Q: What is the target, and where does the binder sit?

A: It is a DUF4357 domain-containing protein from Streptomyces. A 91-residue minibinder pairs with two strands near the target's N-terminus and also meets the helix between them and strands further along the chain.

Q: Here is the target sequence: MPTLSINFDPAVLAHLMNASGDDTVHVTLSLGSGDEPSSPKKVVPRGPLADLMKADLLKAGTVLTFHQRRANRSGRAVVTADGQLVVDGHATPFPSPSKAAEAVTGNVINGWTLWHVEGDGRTLDVLRHELESRTSQ

And the starting binder: DRHLSRTLPVKIRNMRMAPDIVYLEIRTNGRIFRLLVRRDGSLLEAGNPDLAVVARRKGGRMFYTYAAADPAARPAFDAFIARLRRRMERQ

How are variants compared?

A: Each is set against the baseline, the best design so far. Structures, and whether a mutation strengthens, weakens or maintains binding, are computed rather than measured.

Q: What do the binder mutations V22A, Y23F, R38L and A52I do?

A: Predicted affinity decreases sharply. The shorter A22 loses target M17, while F23 loses tyrosine's hydrogen bond to the target's G61 backbone and its packing against V78. Binder positions 38 and 52 are marginal contacts to begin with. No single mutation can be blamed, and the baseline stays.

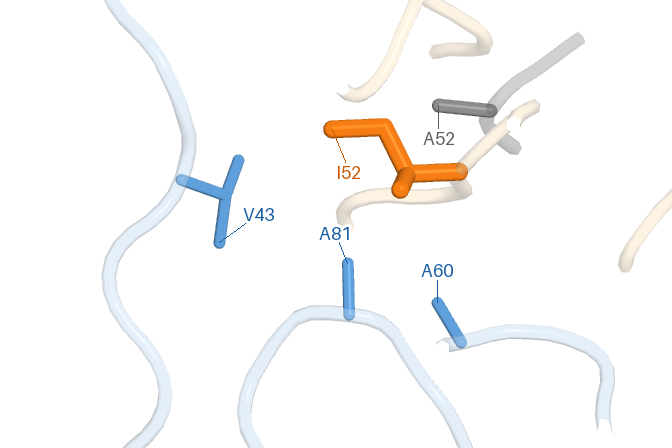
A52I near target V43, A60 and A81, with the old binder laid onto the new pose, the old side chain gray, the new orange and target residues blue. Dashes in these pictures mark polar contacts in a single prediction; the text follows the consensus of the predictions, so the two can differ.

Q: And A18R with R34K?

A: The pair is predicted to be harmless but is not kept. R18 reaches target A91, and K34, still long and positive, rests against target G61 as arginine does.

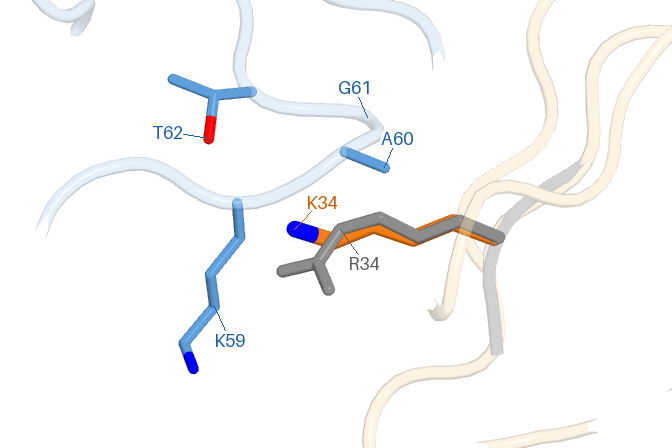
R34K beside target K59, A60, G61 and T62.

Q: What about S5T, L8M, Y23F and G47L?

A: Predicted affinity increases, and all four enter the baseline. T5 retains the hydrogen bond to target S30, and M8 adds contact with target L29. F23 gives up its hydrogen bond but lies against target V63 and V78, while L47 covers target A60 and G61. Added nonpolar packing plausibly explains the gain, though the credit cannot be divided.

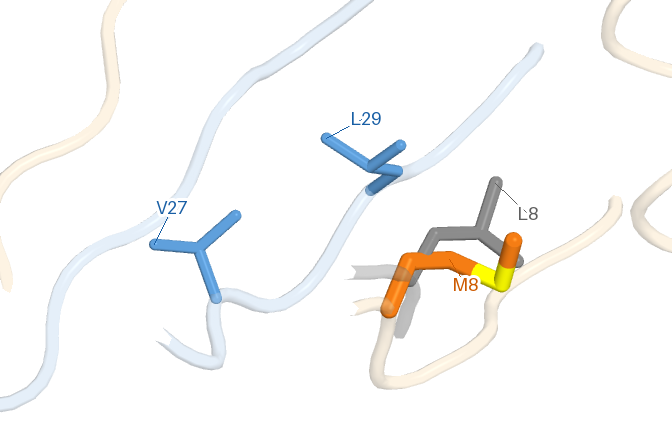
L8M with target V27 and L29.

Q: How does N14F fare?

A: Predicted affinity holds steady, so N14 stays. Asparagine hydrogen-bonds to the target backbone at L16, A19 and G21. The ring trades those side-chain bonds for broader packing, reaching target H15, D22 and D23, which may compensate.

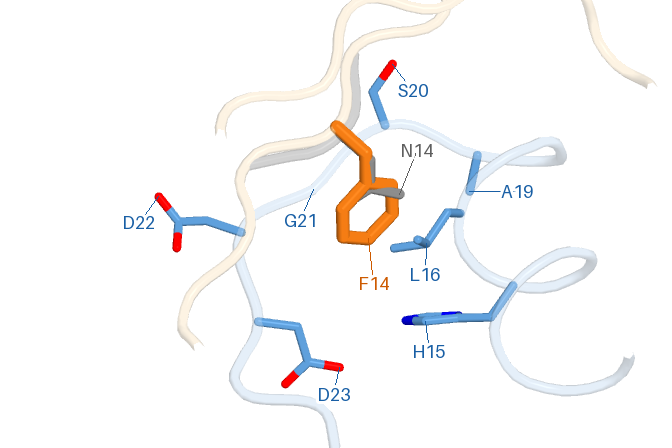
N14F among target H15, L16 and A19 through D23.

Q: What does V22T do?

A: It is predicted to be helpful and joins the baseline. Threonine is about valine's size but carries a hydroxyl. Both touch target M17, so the contacts leave the gain unexplained.

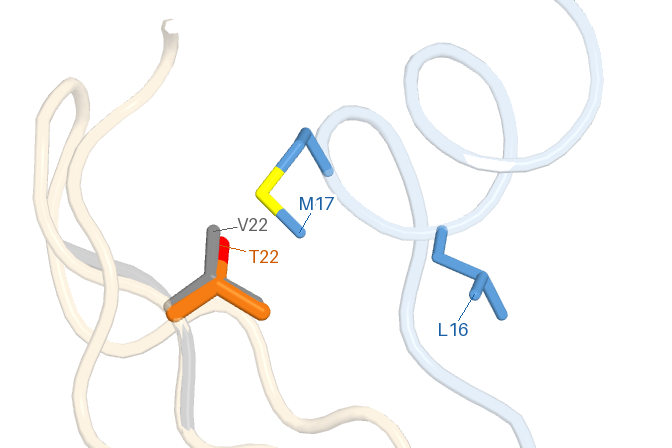
V22T beside target L16 and M17.

Q: And R27K?

A: Predicted affinity is essentially unchanged, and R27 remains. Neither side chain makes lasting contact with the target.

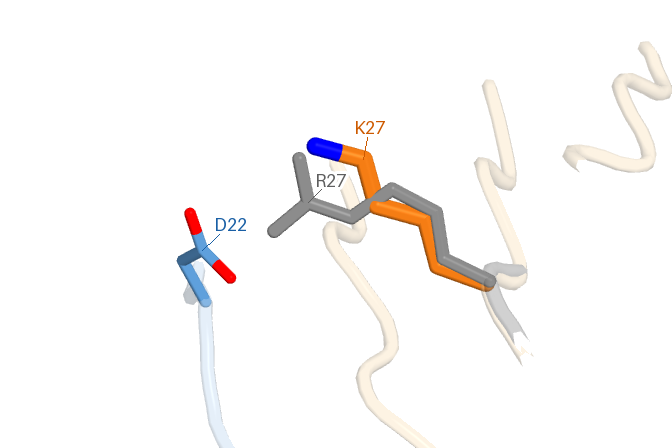
R27K with target D22.

Q: What happens with R13Y, L24M, R27M and F63L?

A: Together they are predicted to be very harmful and are dropped. Uncharged Y13 cannot keep arginine's salt bridge to target E118, and neighboring binder N14 loses contacts with target S20 and G21. M24 and L63 keep their partners and M27 has none, making position 13 the likeliest cause.

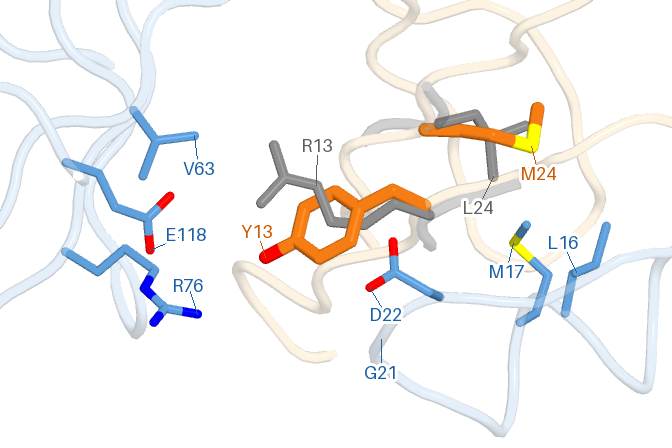
R13Y and L24M with target M17, G21, D22 and E118.

Q: How about R6N, F63Y, F80D and M88F?

A: Predicted affinity stays level, and the baseline stands. Position 6 bonds to target L29 through its backbone, which asparagine preserves, and Y63 and F88 keep the same partners. D80 loses target L4 and binder L84 also loses packing, perhaps offset by a salt bridge from binder D70 to target K42.

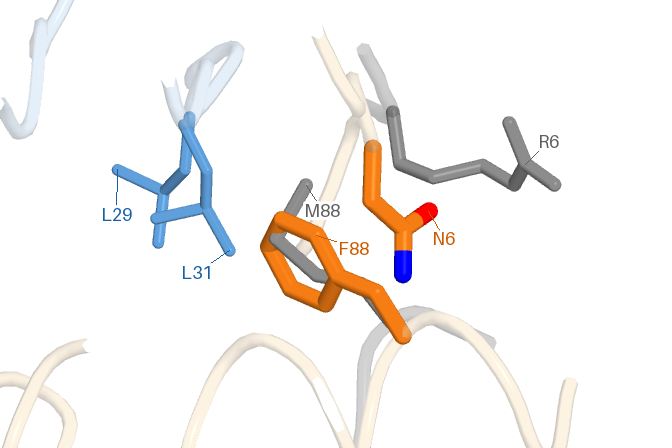
R6N and M88F near target L29 and L31.

Q: And T65E with A67L?

A: Predicted affinity decreases, so neither is kept. E65 still lies against target T3 and S5 but lacks threonine's hydrogen bond to S5. L67 touches target M1 and P37 just as alanine does, which suggests the lost hydroxyl matters more.

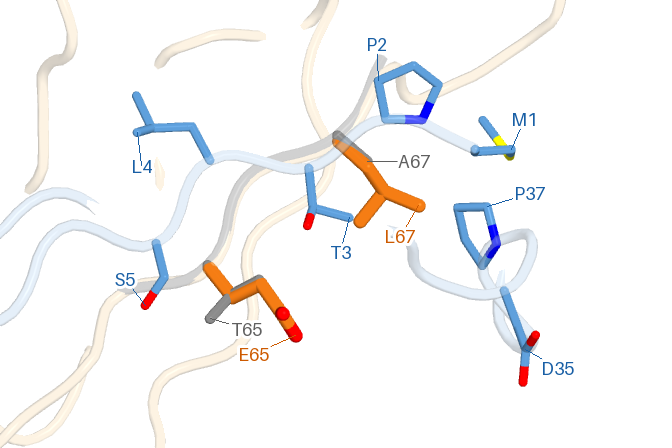
T65E and A67L with target M1, T3, S5 and P37.

Q: What does I12V do?

A: It is predicted to be harmless, though I12 stays. One carbon shorter, valine loses target F8 but retains target L16, V25 and the backbone bond to D23, which apparently suffice.

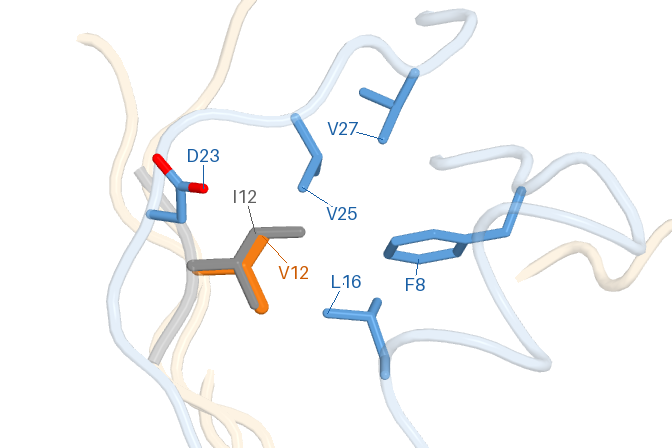
I12V among target F8, L16, D23 and V25.

Q: What about A46N and F63S?

A: Predicted affinity increases, and both carry forward. S63 hydrogen-bonds to target N7, where phenylalanine only leans against it. A small hydroxyl probably suits that polar amide better. Position 46 merely grazes target A81 either way, though its contribution cannot be excluded.

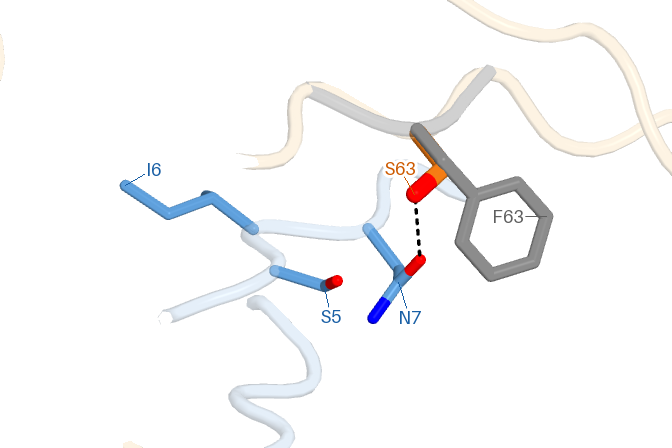
F63S beside target S5, I6 and N7.

Q: And M8L, restoring the starting residue?

A: Predicted affinity is about the same, and M8 remains. Both residues bond to the target's V27 backbone and touch its L29, so either nonpolar chain seems adequate in this baseline.

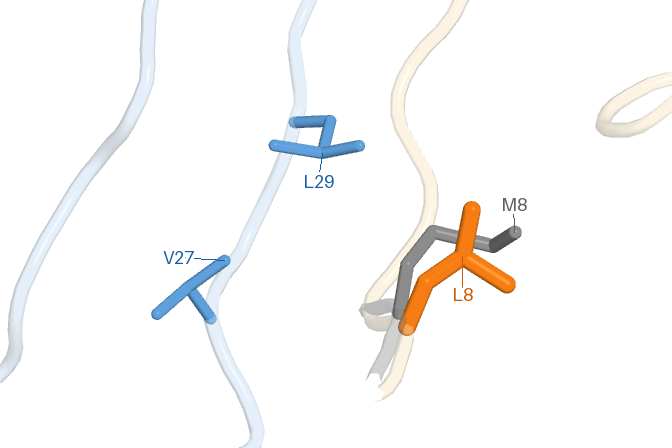
M8L with target V27 and L29.

Q: How do T22M and I26V fare?

A: This variant is predicted to be harmful and is set aside. The shorter V26 scarcely reaches target I6 and F8, which isoleucine contacts well. The bulkier M22 still meets target M17, but binder L24 no longer does. Either mutation could be responsible.

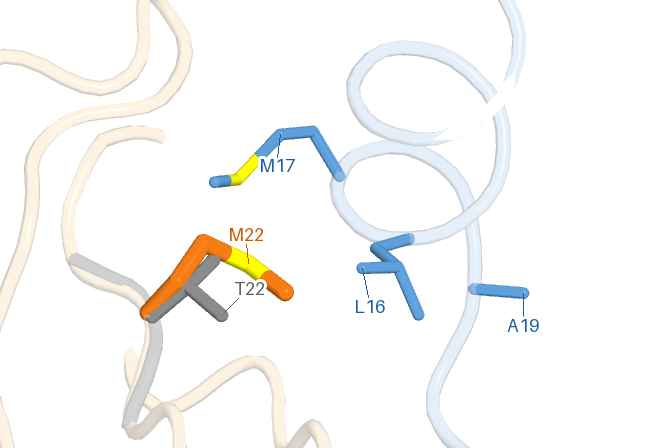
T22M near target L16, M17 and A19.

Q: What does R13H do?

A: Predicted affinity decreases steeply, so R13 stays. Histidine gains hydrogen bonds to target D22 and the G21 backbone but loses the salt bridge to target E118. Shorter and mostly neutral, it apparently cannot replace arginine's reach and charge, consistent with the tyrosine variant.

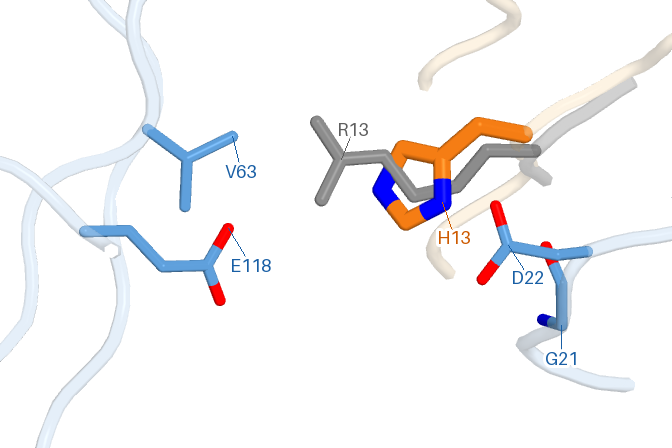
R13H with target G21, D22 and E118.

Q: And M8V, D40Y, D78F and L84Y?

A: The set is predicted to be strongly harmful and is discarded. V8 keeps its contacts, Y40 remains peripheral, and F78 gains target M1 and P2. Y84 keeps target L29 but loses target L4, and binder R39 loses its bond to target N18. A bulky, polar-tipped ring may fit poorly among those leucines, but this variant does not isolate it.

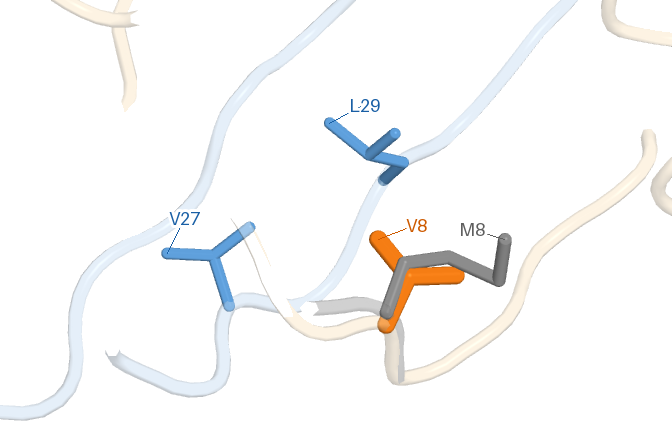
M8V beside target V27 and L29.

Q: What about R39Q with R61V?

A: They are predicted to be harmless, and the baseline is retained. Glutamine's amide preserves the hydrogen bond to target N18. V61 exchanges a salt bridge with target D9 for contact with target N7, so that bridge seems replaceable.

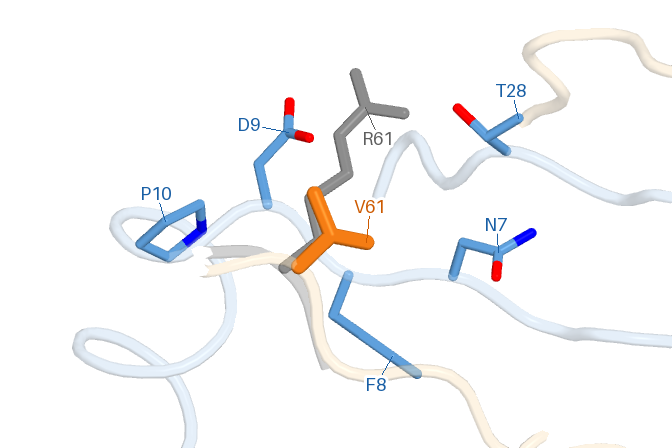
R61V near target N7, F8 and D9.

Q: And L36V with L84P?

A: Predicted affinity decreases greatly, and neither is adopted. V36 loses faint contacts with target T80 and V86. P84 loses target L4 and L29 and only brushes L31. Proline also lacks the backbone hydrogen a helix needs, so it may distort the binder's helix.

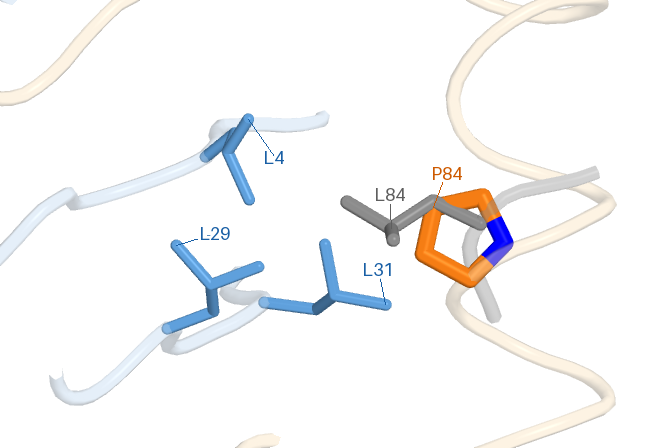
L84P with target L4, L29 and L31.

Q: Which design is best overall?

A: The one carrying S5T, L8M, V22T, Y23F, A46N, G47L and F63S, whose predicted affinity is far above the start's.

Its sequence is: DRHLTRTMPVKIRNMRMAPDITFLEIRTNGRIFRLLVRRDGSLLENLNPDLAVVARRKGGRMSYTYAAADPAARPAFDAFIARLRRRMERQ

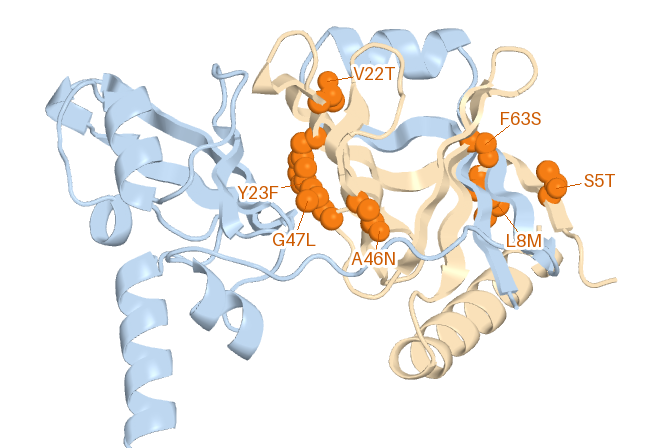
The final complex, with the target pale blue, the binder pale orange and side chains that differ from the start as orange spheres.

Q: What does this target want from a binder?

A: The predictions favor two binder strands, around positions 4 to 14 and 62 to 66, paired backbone to backbone with the target. Along them, the clearest preference is arginine at 13, facing target E118. Small hydroxyl residues at 63 and 65 appear to suit target N7 and S5, though that evidence comes from paired mutations. At 22, beside target M17, threonine is favored over valine.

The best-scoring design also supplies nonpolar packing: binder F23 against target V63 and V78, L47 against target A60 and G61, I26 against target I6 and F8, and L84 against target L4 and L29. Binder position 8 accepts methionine or leucine, and 12 isoleucine or valine.

The predictions argue most directly against losing R13. Less certainly, since other mutations accompany them, they disfavor alanine or methionine at 22, valine at 26, glutamate at 65, and tyrosine or proline at 84.